The target is a DNA methyltransferase from Actinomycetota.

Target sequence: MRDPSVRDERVLAVVSLVPPGNLVSYGDIAELLGECGFSCTARQVARALSEFGSSVPWWRVVQSGGTLAEQVLARARESLAAEGVVTDGRRVDLKGRRWHPDLDEVRAALAGSGLL

Starting minibinder: MTEQEGYEISINALSDAEDALEELKEATKKEGGDEEAVREIEAAINVLFFAQQALIFLYKASQ

Every structure and every effect on binding described here comes from computation, with no experiment behind it.

## Candidate 1: I56V

With I56V, predicted affinity rises sharply over the starting design. Position 56, on the binder's second helix, rests against target S50 and E51 with either side chain. The gains appear around target R47, which picks up a hydrogen bond from binder S15 and packing from binder E18 and F49. Valine is one carbon smaller than isoleucine, so it may let both helices settle closer to that arginine. This candidate becomes the incumbent.

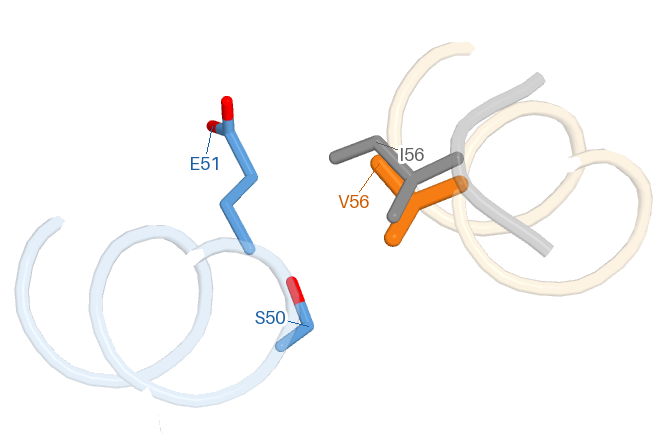
I56V beside target S50 and E51, with the old side chain in gray, the new one in orange and target residues in blue. These views use one predicted model apiece and draw its polar contacts as dashes; the discussion ignores those that don't recur across predictions.

## Candidate 2: N12S

N12S scores about level with the incumbent and is not kept. On the binder's first helix, serine hydrogen-bonds to target R2 and lies against it, just as asparagine does. Either small polar side chain seems able to do this job.

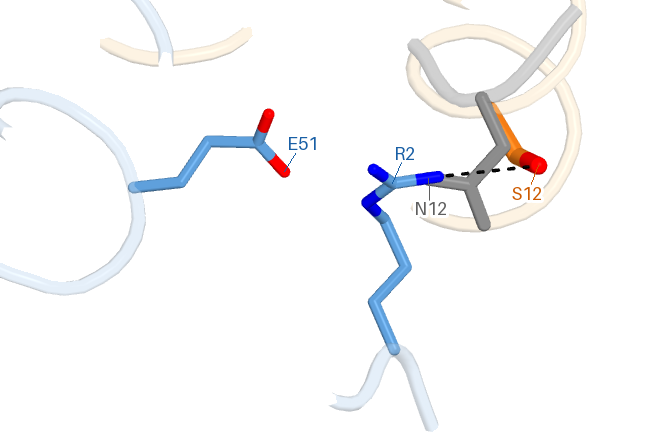
N12S, shown with target R2 and E51.

## Candidate 3: E18G/E22M/E42Q

E18G/E22M/E42Q is predicted to destabilize the complex severely. In the incumbent, binder E18 forms a salt bridge with target R47, while E22 and E42 pair with target R43 from separate helices. The variant cannot be placed reliably, so its contacts are unknown. Stripping negative charge from a face that meets arginines is a likely cause, though glycine could also weaken the first helix.

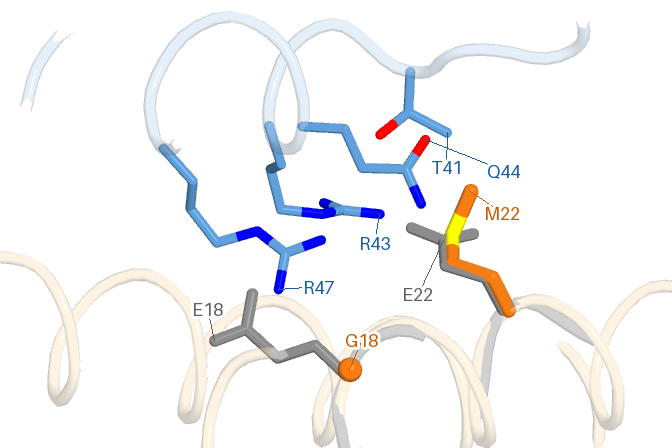
E22M and E18G laid onto the incumbent's pose, near target T41, R43, Q44 and R47.

## Candidate 4: E8M/D19E/I45Y

Predicted affinity falls steeply with E8M/D19E/I45Y. Before the edits, binder E8 hydrogen-bonds to the backbone of target M1, and I45 leans on target R43. Binder D19, on the first helix, forms salt bridges with target R7 and R47 and a hydrogen bond with Q44. No trustworthy pose emerges afterward. Methionine gives up the carboxylate, glutamate lengthens the reach and tyrosine adds bulk, and any of these could be responsible.

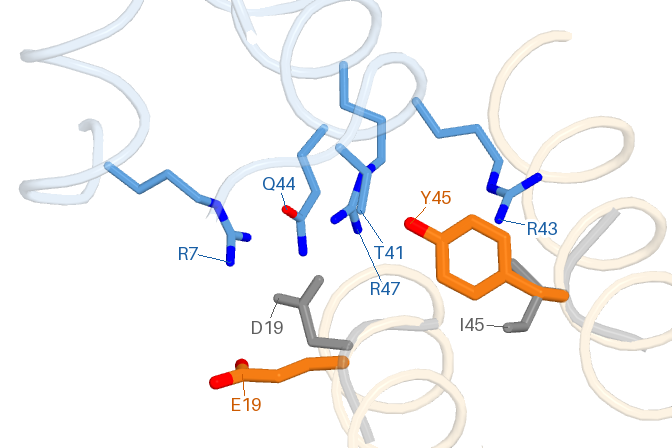
I45Y and D19E overlaid on the incumbent's pose, with target R7, T41, R43, Q44 and R47.

## Candidate 5: D19E/Y59L

D19E/Y59L scores far below the incumbent, and its binding mode is unresolved. Binder Y59, late in the second helix, touches target M1 in the incumbent. D19E keeps the charge, but its extra methylene may push the carboxylate out of register with target R7, Q44 and R47. Losing the tyrosine ring could also contribute.

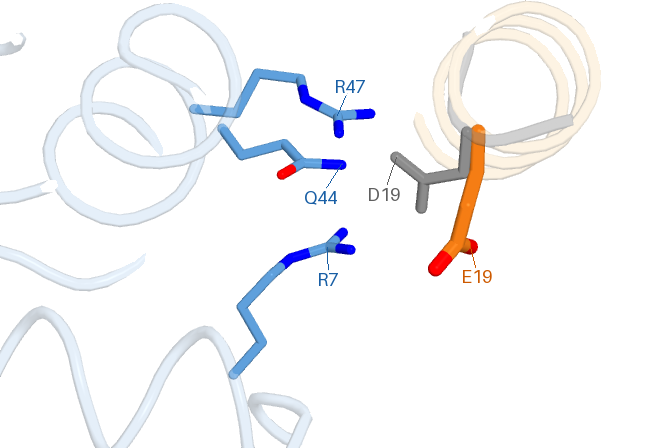
D19E placed on the incumbent's pose among target R7, Q44 and R47.

## Candidate 6: D19Q

On its own, D19Q is predicted to destabilize the complex greatly. There is no dependable structure to inspect, but a neutral amide cannot replace the salt bridges to target R7 and R47. Glutamine is also longer than aspartate, so the loss may reflect charge, reach or both.

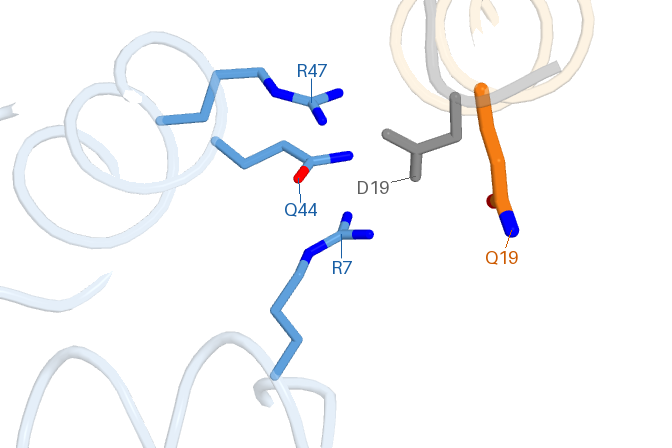
D19Q superimposed on the incumbent's pose, with target R7, Q44 and R47.

## Candidate 7: E42D/F49V/F57Y

E42D/F49V/F57Y brings a large fall in predicted affinity. Along the incumbent's second helix, E42 pairs with target R43, F49 lies across target R43, A46 and R47, and F57 meets target Q71. The variant's placement is uncertain. Valine probably cannot cover the surface that the F49 ring does, although the three edits are not separated here.

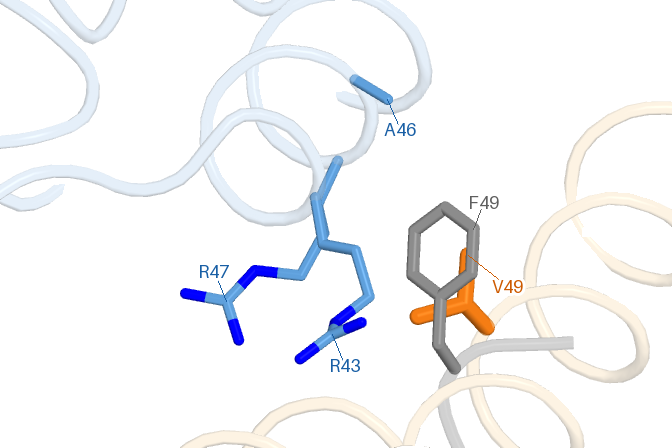
F49V with target R43, A46 and R47.

## Candidate 8: A13L/E18Q/T28V

A13L/E18Q/T28V leaves predicted affinity essentially unchanged, so the incumbent stays. Binder positions 13 and 28 make no lasting contact with the target before or after. Q18 still rests against target R47 but loses the salt bridge.

Elsewhere, binder Q52 switches its hydrogen bond from target E51 to R47, binder S15 loses a hydrogen bond to R47, and binder F57 leaves target Q71. The charge at position 18 looks dispensable in this setting, perhaps because the new bond partly compensates.

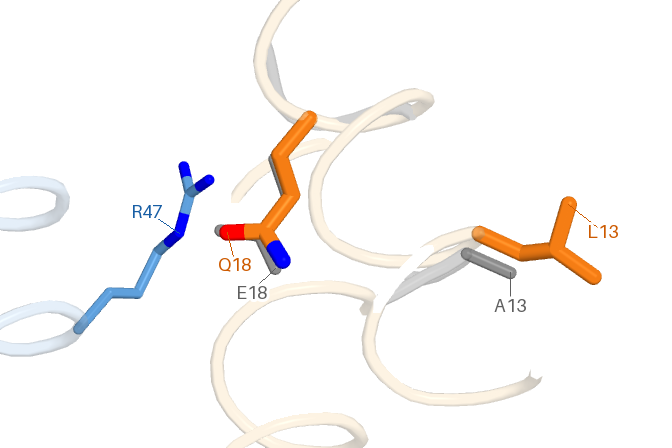
E18Q and A13L, shown with target R47.

## Candidate 9: E42K/Q52H

E42K/Q52H scores well below the incumbent, a large loss. Binder H52 keeps glutamine's contact with target R47 and its hydrogen bond to E51, and adds packing against E51. K42, however, has no steady partner. Target R43 loses its salt bridges to both position 42 and binder E22, and is no longer close to binder K25. Repulsion between the new lysine and R43 is the likelier explanation, though histidine may share the cost.

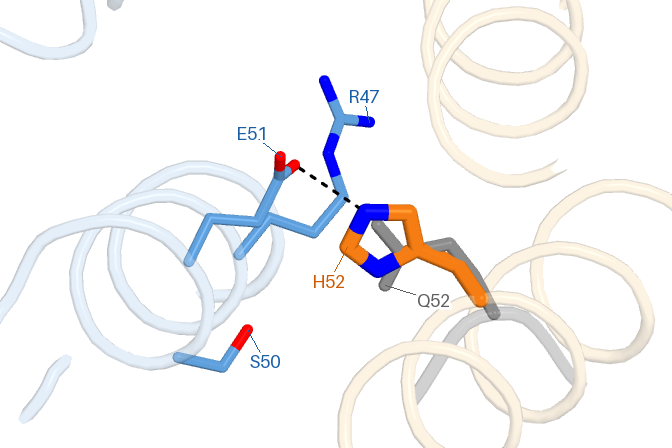
Q52H beside target R47, S50 and E51.

## Candidate 10: E42N

Predicted affinity holds steady with E42N, which is not carried forward. The salt bridge to target R43 becomes a hydrogen bond. This suggests that position 42 can do without a negative charge if it still offers the arginine a polar partner.

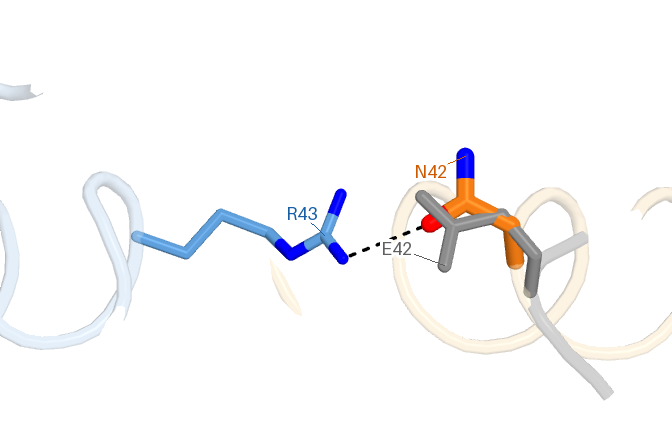
E42N next to target R43.

## Candidate 11: I45L

I45L is predicted to destabilize the complex. Both isomers sit against target R43 from the binder's second helix, so the contacts do not explain the drop. Isoleucine branches nearer the backbone, and that shape may fit the arginine's aliphatic stem better.

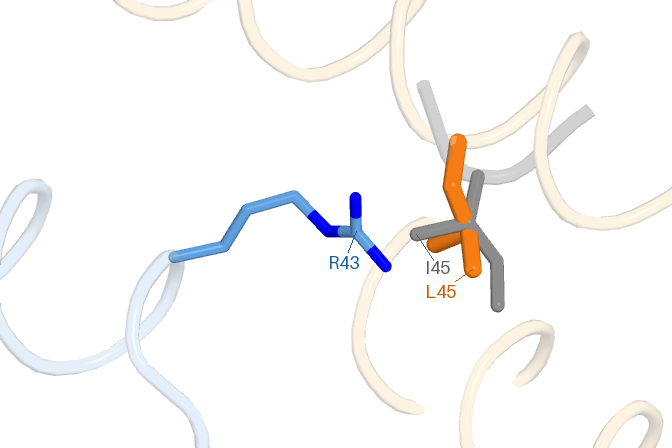
I45L alongside target R43.

## Candidate 12: S15F

With S15F, predicted affinity falls a long way. Binder S15, on the first helix, hydrogen-bonds to target R47, including through the backbone, and the variant finds no convincing pose. Phenylalanine removes the hydroxyl and probably crowds the space that the arginine occupies.

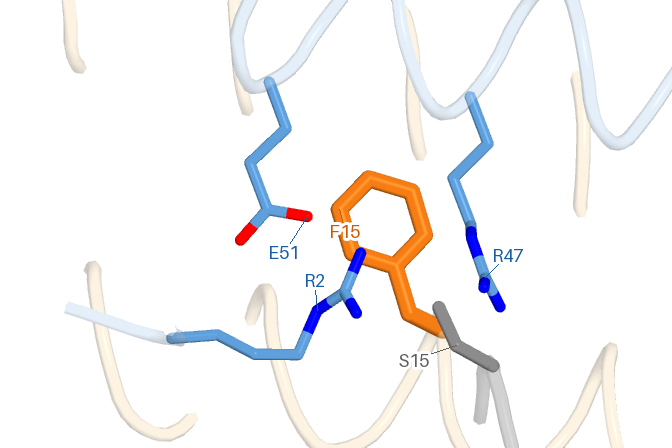
S15F with target R2, R47 and E51.

## Candidate 13: N12S/E42D

N12S/E42D scores above the incumbent and replaces it, adding both edits to I56V. Binder S12 keeps the hydrogen bond to target R2 but no longer packs against it, and D42 preserves the salt bridge to target R43. Since N12S alone is neutral, the shorter acid may meet R43 in a better geometry, or the two edits may help only together. E42D also appears in candidate 7, which now points suspicion toward the other edits there.

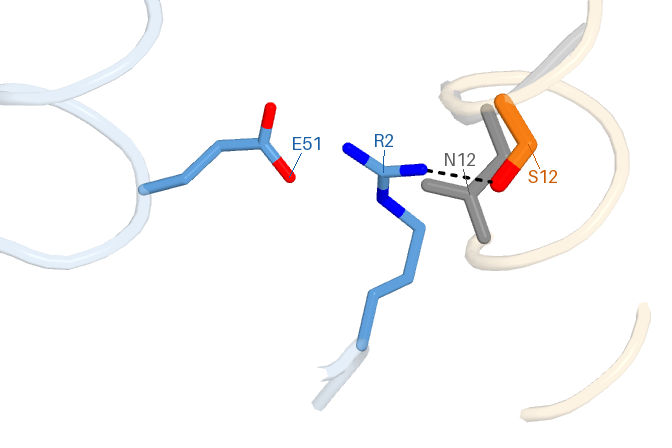
N12S near target R2 and E51.

## Candidate 14: D19H

D19H is predicted to destabilize the complex heavily, leaving no reliable pose. Histidine is bulkier than aspartate and mostly neutral, so it presumably cannot hold target R7 and R47 while reaching Q44. Like D19Q, this single edit shows how sensitive the position is.

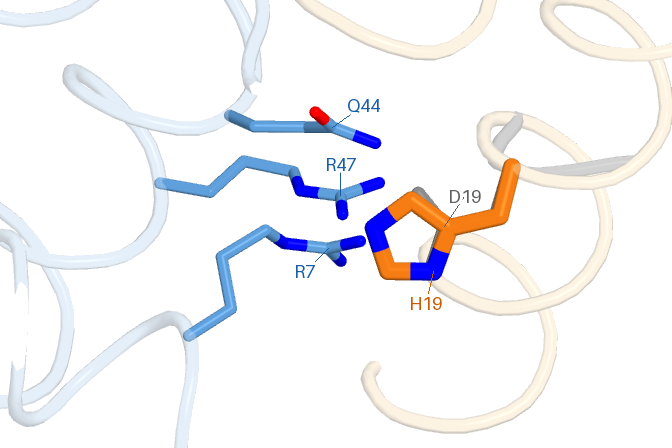
D19H laid onto the incumbent's pose, with target R7, Q44 and R47.

## Candidate 15: A17T/G32S/F50N

Predicted affinity rises with A17T/G32S/F50N, and all three edits pass into the new incumbent. None of these binder positions touches the target consistently with either side chain, so direct contacts do not account for the gain. An effect on the binder's own fold or surface is possible, but no single edit can be credited.

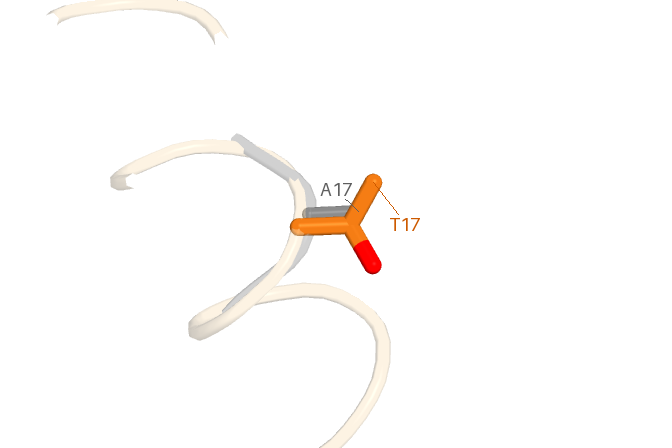
A17T, with no target residue near enough to be drawn.

## Candidate 16: D19E/E22R/I45E

D19E/E22R/I45E scores far below the incumbent and cannot be positioned with confidence. Besides lengthening D19, it reverses the charge of binder E22, which touches target T41 and pairs with R43. It also puts an acid where I45 gives R43 a hydrophobic surface. Each change is a plausible liability.

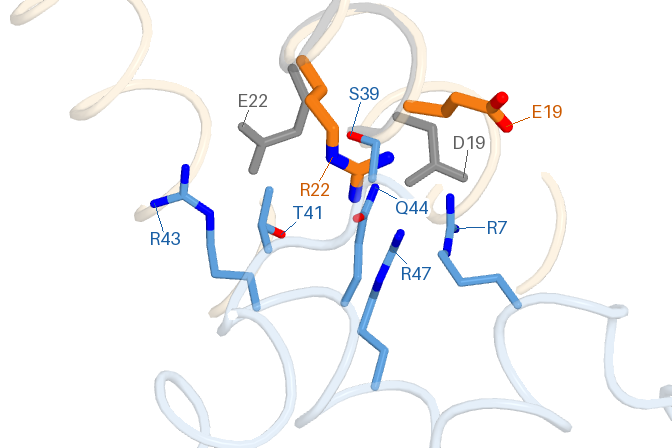
D19E and E22R overlaid on the incumbent's pose, with target R7, T41, R43, Q44 and R47.

## Candidate 17: I45D/F49Y/K60P

For I45D/F49Y/K60P, predicted affinity falls sharply. In the incumbent, binder I45 and F49 both support target R43, while K60 lies against target E51 and hydrogen-bonds to its backbone. With no credible pose, the causes are conjecture: aspartate removes hydrophobic surface, tyrosine adds a hydroxyl to a packed site, and proline may disrupt the end of the second helix.

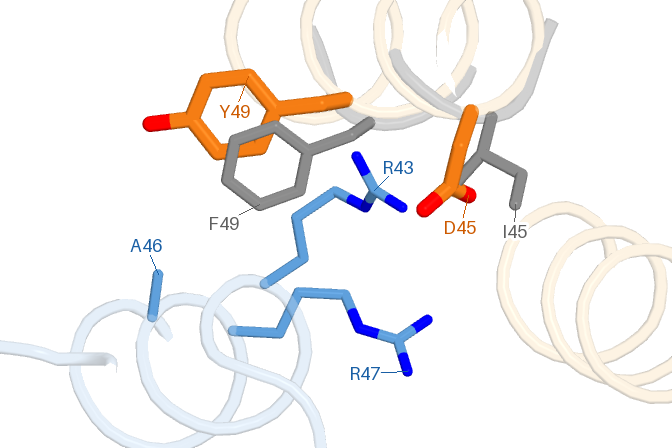
F49Y and I45D placed on the incumbent's pose, near target R43, A46 and R47.

## What the predictions favor

Candidate 15 is the best design overall. It carries N12S/A17T/G32S/E42D/F50N/I56V and scores far above the start.

Final sequence: MTEQEGYEISISALSDTEDALEELKEATKKESGDEEAVREIDAAINVLFNAQQALVFLYKASQ

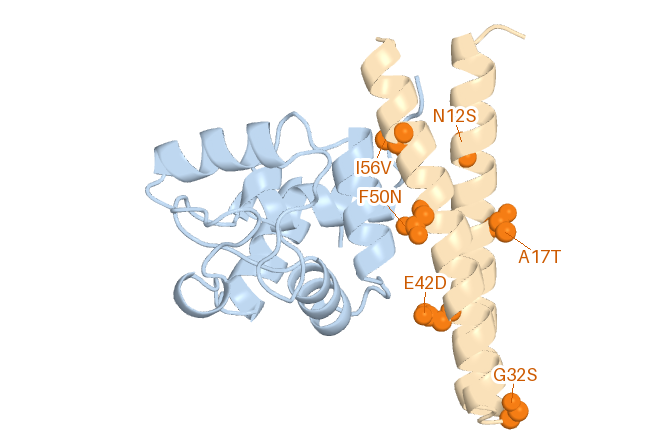
The whole final complex, with the target in pale blue, the binder in pale orange and side chains that differ from the start as orange spheres.

The predictions favor a binder that surrounds the target's arginines, with acids at their charged tips and hydrophobic groups along their stems. Aspartate at binder position 19 is the clearest preference: it links target R7, Q44 and R47, and every candidate replacing it fares much worse. Target R47 is also served by a small serine at binder position 15, while position 18 appears to accept glutamate or glutamine.

Around target R43, the favored binder residues are E22, an acid or asparagine at 42, isoleucine over leucine at 45, and F49, although the evidence for 22 and 49 comes only from combined edits. Against target S50 and E51, valine at 56 is strongly preferred to isoleucine. A small polar residue at 12 suffices for target R2.

The predictions argue against replacing D19 or adding bulk at 15. Less directly, they also disfavor positive charge at 22 or 42, removing several acids at once, and giving up the hydrophobic surface of I45 and F49.